UreE is an accessory protein that helps deliver nickel to urease, and the target here is a UreE from the bacterial candidate phyla, possibly a single domain of it.

Target sequence: MGGLDPQMGGPDMAPHVVVTRQRGSVHDEELAGHERDTLVLTAEERRWGRRRVTTTGGRTLVLALPTGSTLAPGEVLHVGTDWYLVVEGAPEPVLAVAGVSRDAALRVAFEVGNRHFTLAIDGDRVLVPDDPAMDQLLTRLGVPFERLHAVFVPLGAGHRHDA

The site spans several strands and adjoining loops. Target V18, V62 and A64 form a nonpolar patch, bordered by T20 and R21, by the basic R50 and R52, and by a loop carrying P66 and T67.

The starting design is a 63-residue minibinder with three helices: MNFSNLDDFDPDETKELASIIAFLREEEGFSEEFVREIFRDEFGVTDEQFDALMEMVRARRRQ

This is the structural model for those sequences.
Amino acid sequence: MGGLDPQMGGPDMAPHVVVTRQRGSVHDEELAGHERDTLVLTAEERRWGRRRVTTTGGRTLVLALPTGSTLAPGEVLHVGTDWYLVVEGAPEPVLAVAGVSRDAALRVAFEVGNRHFTLAIDGDRVLVPDDPAMDQLLTRLGVPFERLHAVFVPLGAGHRHDA
Amino acid sequence: MNFSNLDDFDPDETKELASIIAFLREEEGFSEEFVREIFRDEFGVTDEQFDALMEMVRARRRQ
């Protein structure tokens, strides 16, 4: 600052934004006239609460969230003076199970959880990561599945409650 | 109460806050003054509480 670091005042110097907590709901009035910026993250990246990130708009910020924080697509993560930041899910490789009986879907969910993989419920389909273990599992269970890219919003950590 | 306000946090919260300070100070290189303002504004941490947390962080480094 005191003239010792000219890069602090340069045109490429972004203000340091440090996000220490999730905001929850944000009123539309707070966002009026603000530029929308985004942080596009995979499911795994949404679990990493301590890292430096760059937004789609080129802004740099630091996440310093409590352990176990998980960002959600659609969440307003920060409201600045003239801009705000929304978390978006990055589409990523998944296997999608749809059009199966309730018993088959429940069997898939049980077997996925038993192997410590996460899964998502997306409408009437079950999504799992596109991983060889998941491919082999679904094949062994005889359930039809598609390979595609989608935003993956997994359920909790296999319904376990670690103390 | 004596002027250590860390007793307002349970041990897990104290450890969590100290780890956030360590991350911001040591990995991101933010100044103590900047981190103090963040903790005051975001966590409601008093200057006395922050000083105690900083001492915990400094003491760990001396090991």

Binder F23, L24, F30, F34 and I38 cover the patch, while binder E16, E28 and E42 form salt bridges with target R50, R52 and R21, respectively. Every structure and binding outcome below is predicted by computation, not measured. Each round modifies the best design so far, called the reference.

In round 1, with E to H at position 16, I to T at 20, L to S at 24 and F to Q at 30, predicted affinity falls sharply. No reliable pose emerges. Binder L24 and F30 normally cover target V18, and binder E16 pairs with target R50, so losing both nonpolar surface and charge is a plausible cause.

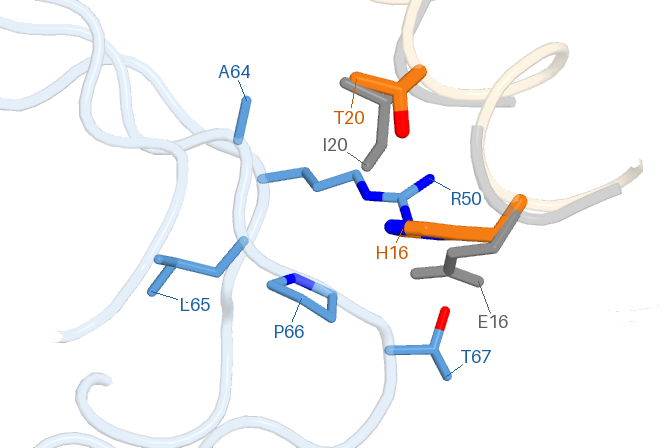
E to H at 16 and I to T at 20, overlaid on the reference pose, with old side chains gray, new ones orange and target residues, including R50, A64 and T67, blue. Each close-up shows one of several predicted models, with close polar atoms joined by dashes; only those that persist from model to model count as bonds in the text.

Should F to R at position 43 be made, as in round 2, modelled recognition improves. The phenylalanine in helix 2 only rests against target T20, whereas arginine hydrogen-bonds to its backbone and side chain and lies along target R21, which probably suits this polar edge better. The pose shifts, bringing binder I20 against target T20, A64 and P66 and taking binder F23 off target V62. This becomes the reference.

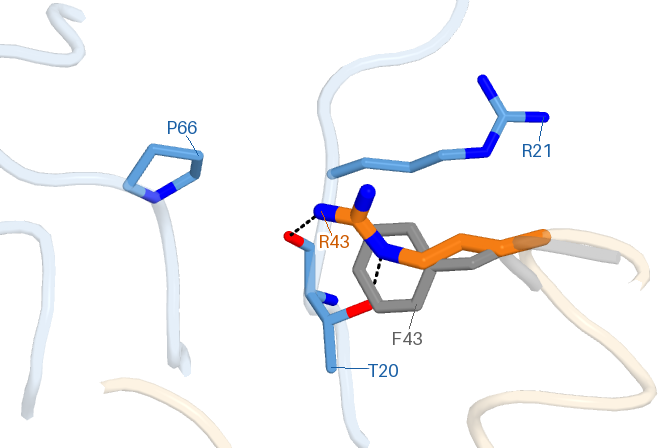
F to R at 43 near target T20, R21 and P66, with the old binder overlaid on the new pose.

Round 3 brings I to S at position 20, L to I at 24, F to V at 30 and R to M at 43, and the computed effect on binding is strongly unfavorable. The binder cannot be placed reliably. Serine and valine offer less nonpolar bulk, and methionine cannot reproduce the arginine's hydrogen bonds to target T20; any of these may contribute.

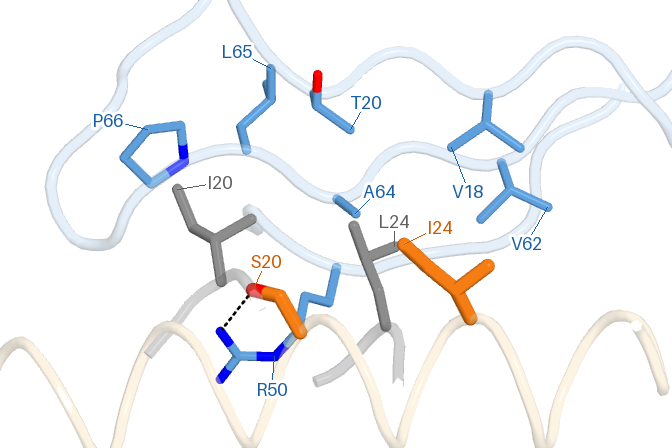
I to S at 20 and L to I at 24, with target V18, T20, A64 and P66.

In round 4 the binder is changed by F to W at position 3, E to F at 26 and F to L at 39. A large predicted impairment follows. None of the new residues touches the target steadily, and of the old ones only F39 grazes target T20. Binder I20 loses target T20 and P66, and binder R43 trades a hydrogen bond to T20 for packing, but the contacts do not reveal which substitution is responsible.

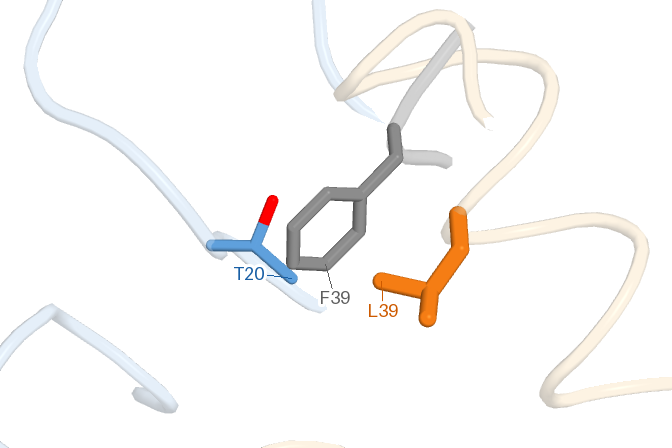
F to L at 39 beside target T20.

With round 5's F to E at position 23, L to V at 24, I to Y at 38 and E to N at 42, affinity is expected to drop steeply. The pose becomes uncertain. Glutamate puts a charge where the binder's ring covered target A64, and both valine and tyrosine alter the shape facing target V18, which may spoil the fit.

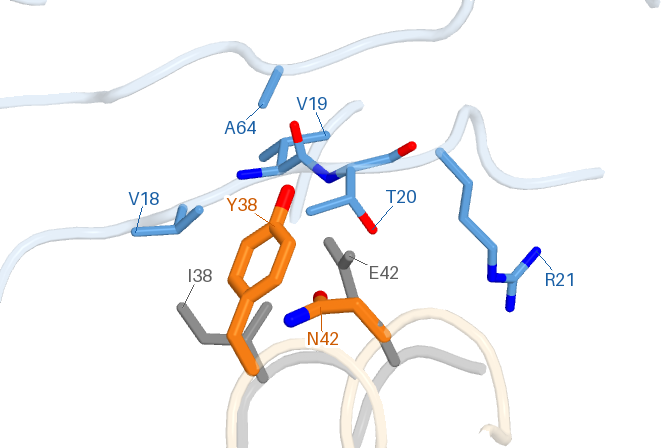
E to N at 42 and I to Y at 38, overlaid on the reference pose near target V18, T20 and R21.

When round 6 makes E to D at position 16, F to M at 23, F to L at 34 and E to D at 42, predicted recognition deteriorates greatly. Binder D16 keeps the bonds to target R50 and T67. However, M23 lacks the ring's contact with target R50, D42 no longer reaches target V19 or the T20 backbone, and L34 meets target M13 instead of V18. Binder F30 also leaves target V62, so thinner coverage of the strands is a likely cause.

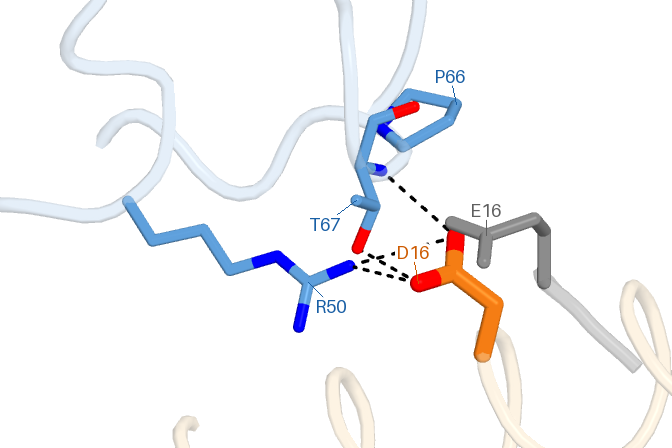
E to D at 16 with target R50, P66 and T67.

For round 7, L to A at position 24, F to M at 34 and R to L at 43 have a very unfavorable computed effect, and no dependable pose results. Alanine removes most of the side chain that covered target V18 and A64, and leucine gives up the arginine's hydrogen bonding. Their separate costs are unknown.

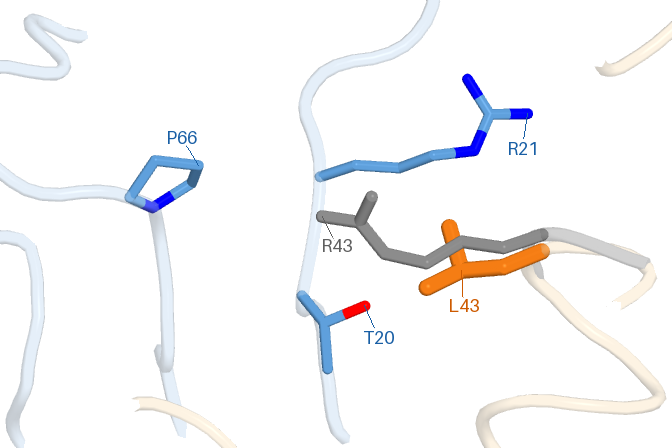
R to L at 43, overlaid on the reference pose near target T20 and R21.

Round 8 changes L to W at position 24, I to W at 38, E to L at 42 and R to S at 43. Modelled binding suffers badly, with no settled placement. The tryptophans may be too large for the space over target V18, and leucine lacks the carboxylate that binder E42 offers to target T20.

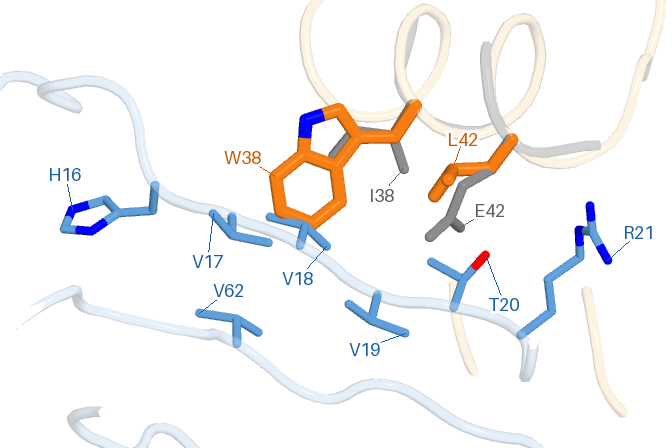
E to L at 42 and I to W at 38, overlaid on the reference pose near target V18, T20 and R21.

Given F to L at position 39, D to E at 41 and E to Q at 42 in round 9, predicted affinity increases. Binder Q42 keeps the hydrogen bonds to target T20 and R21 and adds one to the V18 backbone, plausibly because an amide can donate as well as accept. Binder L39 sits against target T20, while binder E41 makes no steady contact. L39 also appeared in round 4, so its value is unclear. All three substitutions enter the reference.

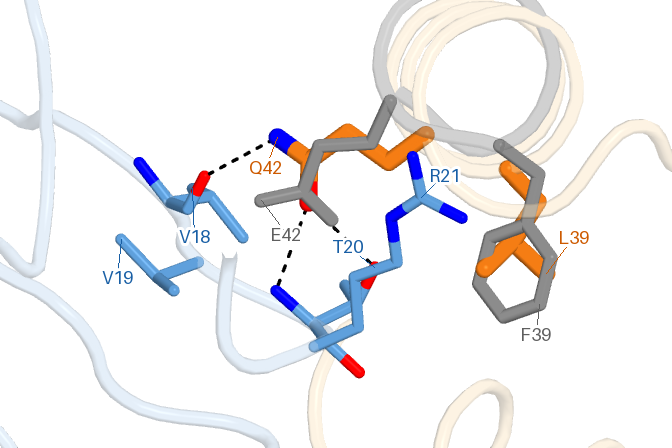
E to Q at 42 and F to L at 39, with target V18 through R21.

Should S to A at position 31, F to W at 34, E to L at 37 and Q to F at 42 be made, as in round 10, recognition is predicted to worsen markedly. The binder has no clear pose. Phenylalanine cannot make the glutamine's side-chain hydrogen bonds, and tryptophan may crowd the spot where binder F34 meets target V18.

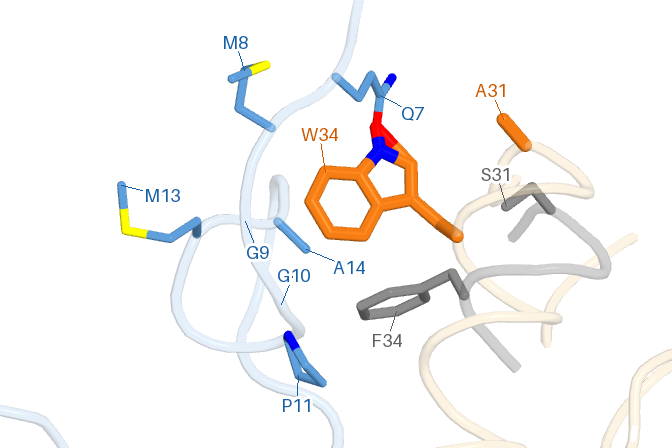
F to W at 34 and S to A at 31, near target M8, P11 and M13.

Round 11 tests I to V at position 38 alone, and its computed effect is about nil. Both side chains touch target V18, so the extra carbon of isoleucine appears dispensable. The reference keeps I38.

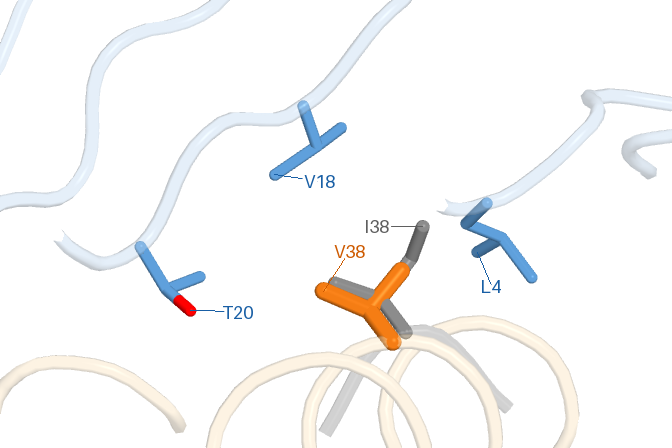
I to V at 38 with target L4, V18 and T20.

In round 12 the binder receives S to G at position 4, T to V at 14, E to D at 16 and R to L at 43. Little net change in binding is predicted, and the reference stands. Binder positions 4 and 14 lie off the interface, and D16 reproduces the glutamate's contacts. L43 still touches target T20 but loses the backbone hydrogen bond, suggesting that arginine is not essential in this background.

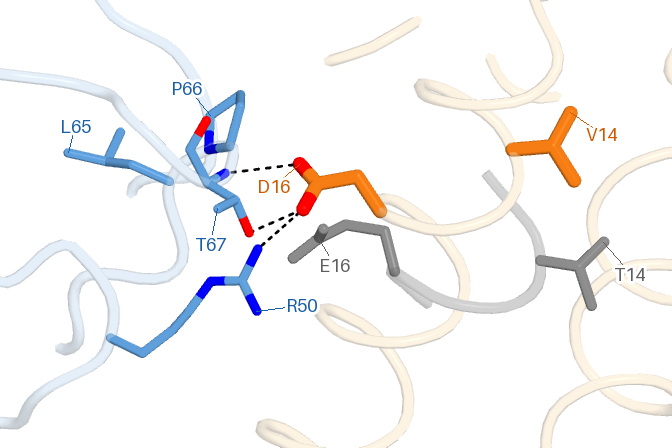
E to D at 16 and T to V at 14, with target R50, P66 and T67.

With E to D at position 16, I to V at 38, R to E at 58 and A to E at 59 in round 13, expected affinity rises. Binder D16 and V38 retain their predecessors' contacts, and binder I20 gains target R50. The helix 3 glutamates make no steady contact, so the contacts explain little. Added negative charge might complement this arginine-rich site, though that is not tested separately. All four substitutions are carried forward.

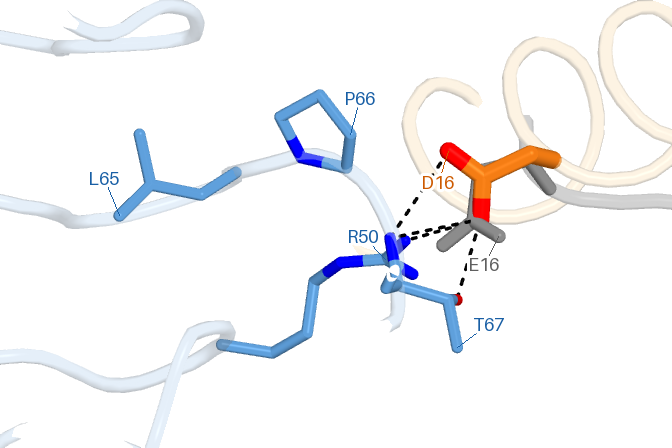
E to D at 16 beside target R50, L65, P66 and T67.

When round 14 introduces I to E at position 20, F to Q at 23, F to Y at 30 and Q to D at 42, modelled recognition deteriorates severely. No trustworthy pose remains. Binder I20, F23 and F30 together cover target V18, V62 and A64, where polar groups would probably shed water without finding partners.

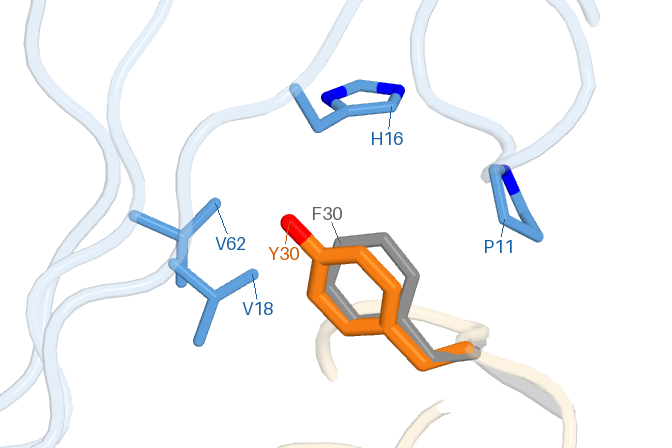
F to Y at 30, overlaid on the reference pose near target H16, V18 and V62.

For round 15, E to R at position 32 has an essentially neutral predicted effect. Neither side chain at this helix 2 position steadily contacts the target, and tolerance of the reversal suggests that net charge alone does not govern the outcome. The reference is unchanged.

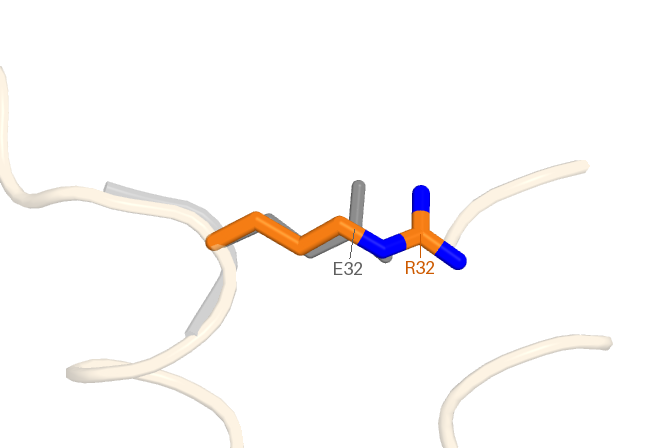
E to R at 32, with no target residue near enough to draw.

Round 16 alters the binder by T to I at position 14, I to R at 20, F to H at 30 and V to A at 57. A large loss of computed binding follows, leaving the pose undetermined. Positions 14 and 57 are outside the interface. Arginine at 20 may be repelled by target R50, and histidine is a more polar cover for target V18 and V62.

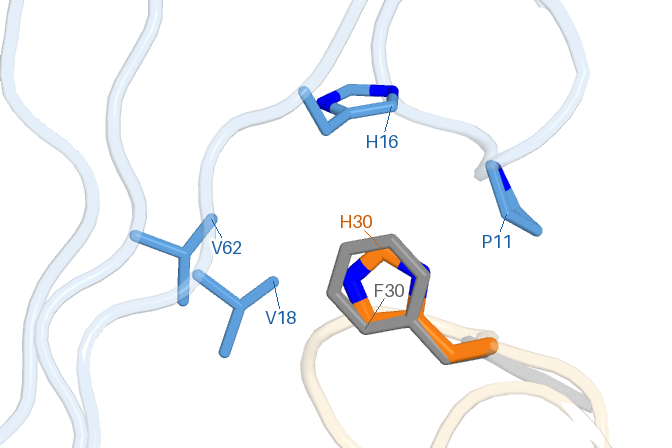
F to H at 30, overlaid on the reference pose near target P11, H16, V18 and V62.

Given M to P at position 1, D to V at 8, D to M at 16 and R to N at 43 in round 17, predicted affinity decreases. The first two positions make no steady contact. Binder M16 touches target P66 but forfeits the salt bridge to R50 and hydrogen bonds to T67, a likely cost. Binder N43 hydrogen-bonds to target T20 but no longer reaches R21.

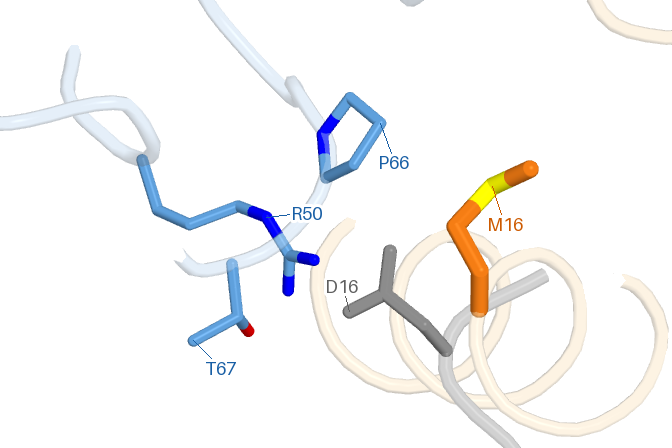
D to M at 16 with target R50, P66 and T67.

Should I to Y at position 20, F to D at 30 and Q to F at 42 be made, as in round 18, recognition is expected to decline drastically. No convincing pose is found. Aspartate brings charge to the nonpolar patch, phenylalanine removes the amide facing the target backbone, and tyrosine may be too bulky beside target A64.

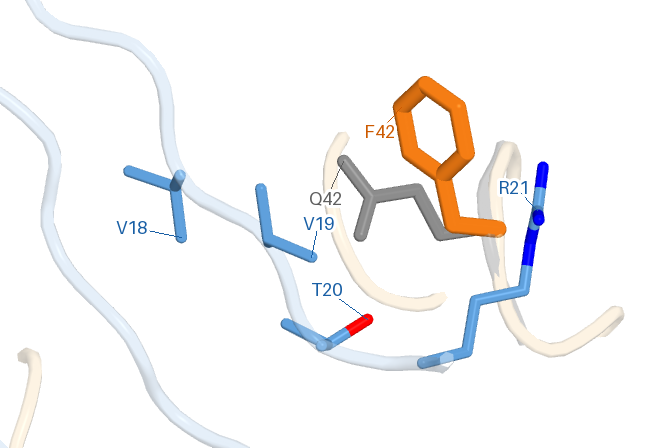
Q to F at 42, overlaid on the reference pose near target V18 through R21.

The best design is the one from round 13, predicted to bind far better than the start and with a confidently modelled interface: MNFSNLDDFDPDETKDLASIIAFLREEEGFSEEFVREVLREQRGVTDEQFDALMEMVEERRRQ

It carries D16, V38, L39, E41, Q42, R43, E58 and E59 in place of the starting residues.

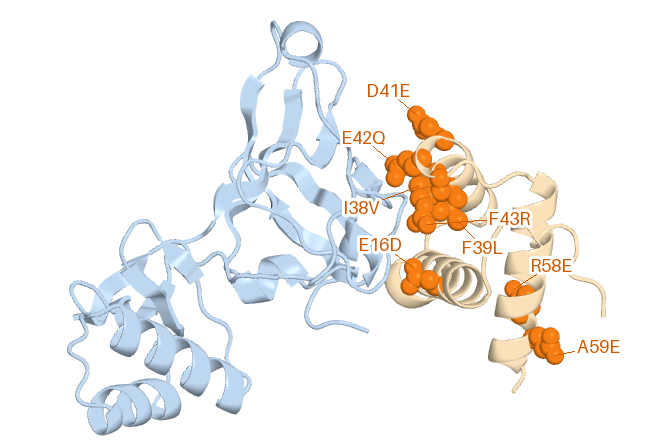
The final complex, with the target pale blue, the binder pale orange and side chains that differ from the start as orange spheres.

The predictions favor a nonpolar core with polar edges. Binder I20, F23, L24, F30, F34 and either valine or isoleucine at 38 cover target V18, V62 and A64. On one edge, an acidic residue of either length at binder position 16 engages target R50 and T67, while binder S19 hydrogen-bonds to target R50 and binder E28 pairs with target R52, although those two are never varied. On the other edge, the favored arrangement has binder Q42 hydrogen-bonding to the target backbone at V18 and T20, with binder L39 nearby. At binder position 43, arginine is preferred to phenylalanine, and leucine is tolerated in one combination.

The predictions disfavor polar or charged residues in the core, large changes in its side-chain sizes, and nonpolar replacements at binder positions 16 and 42. These cautions come from substitutions made in groups, so they apply more firmly to the pattern than to any single position.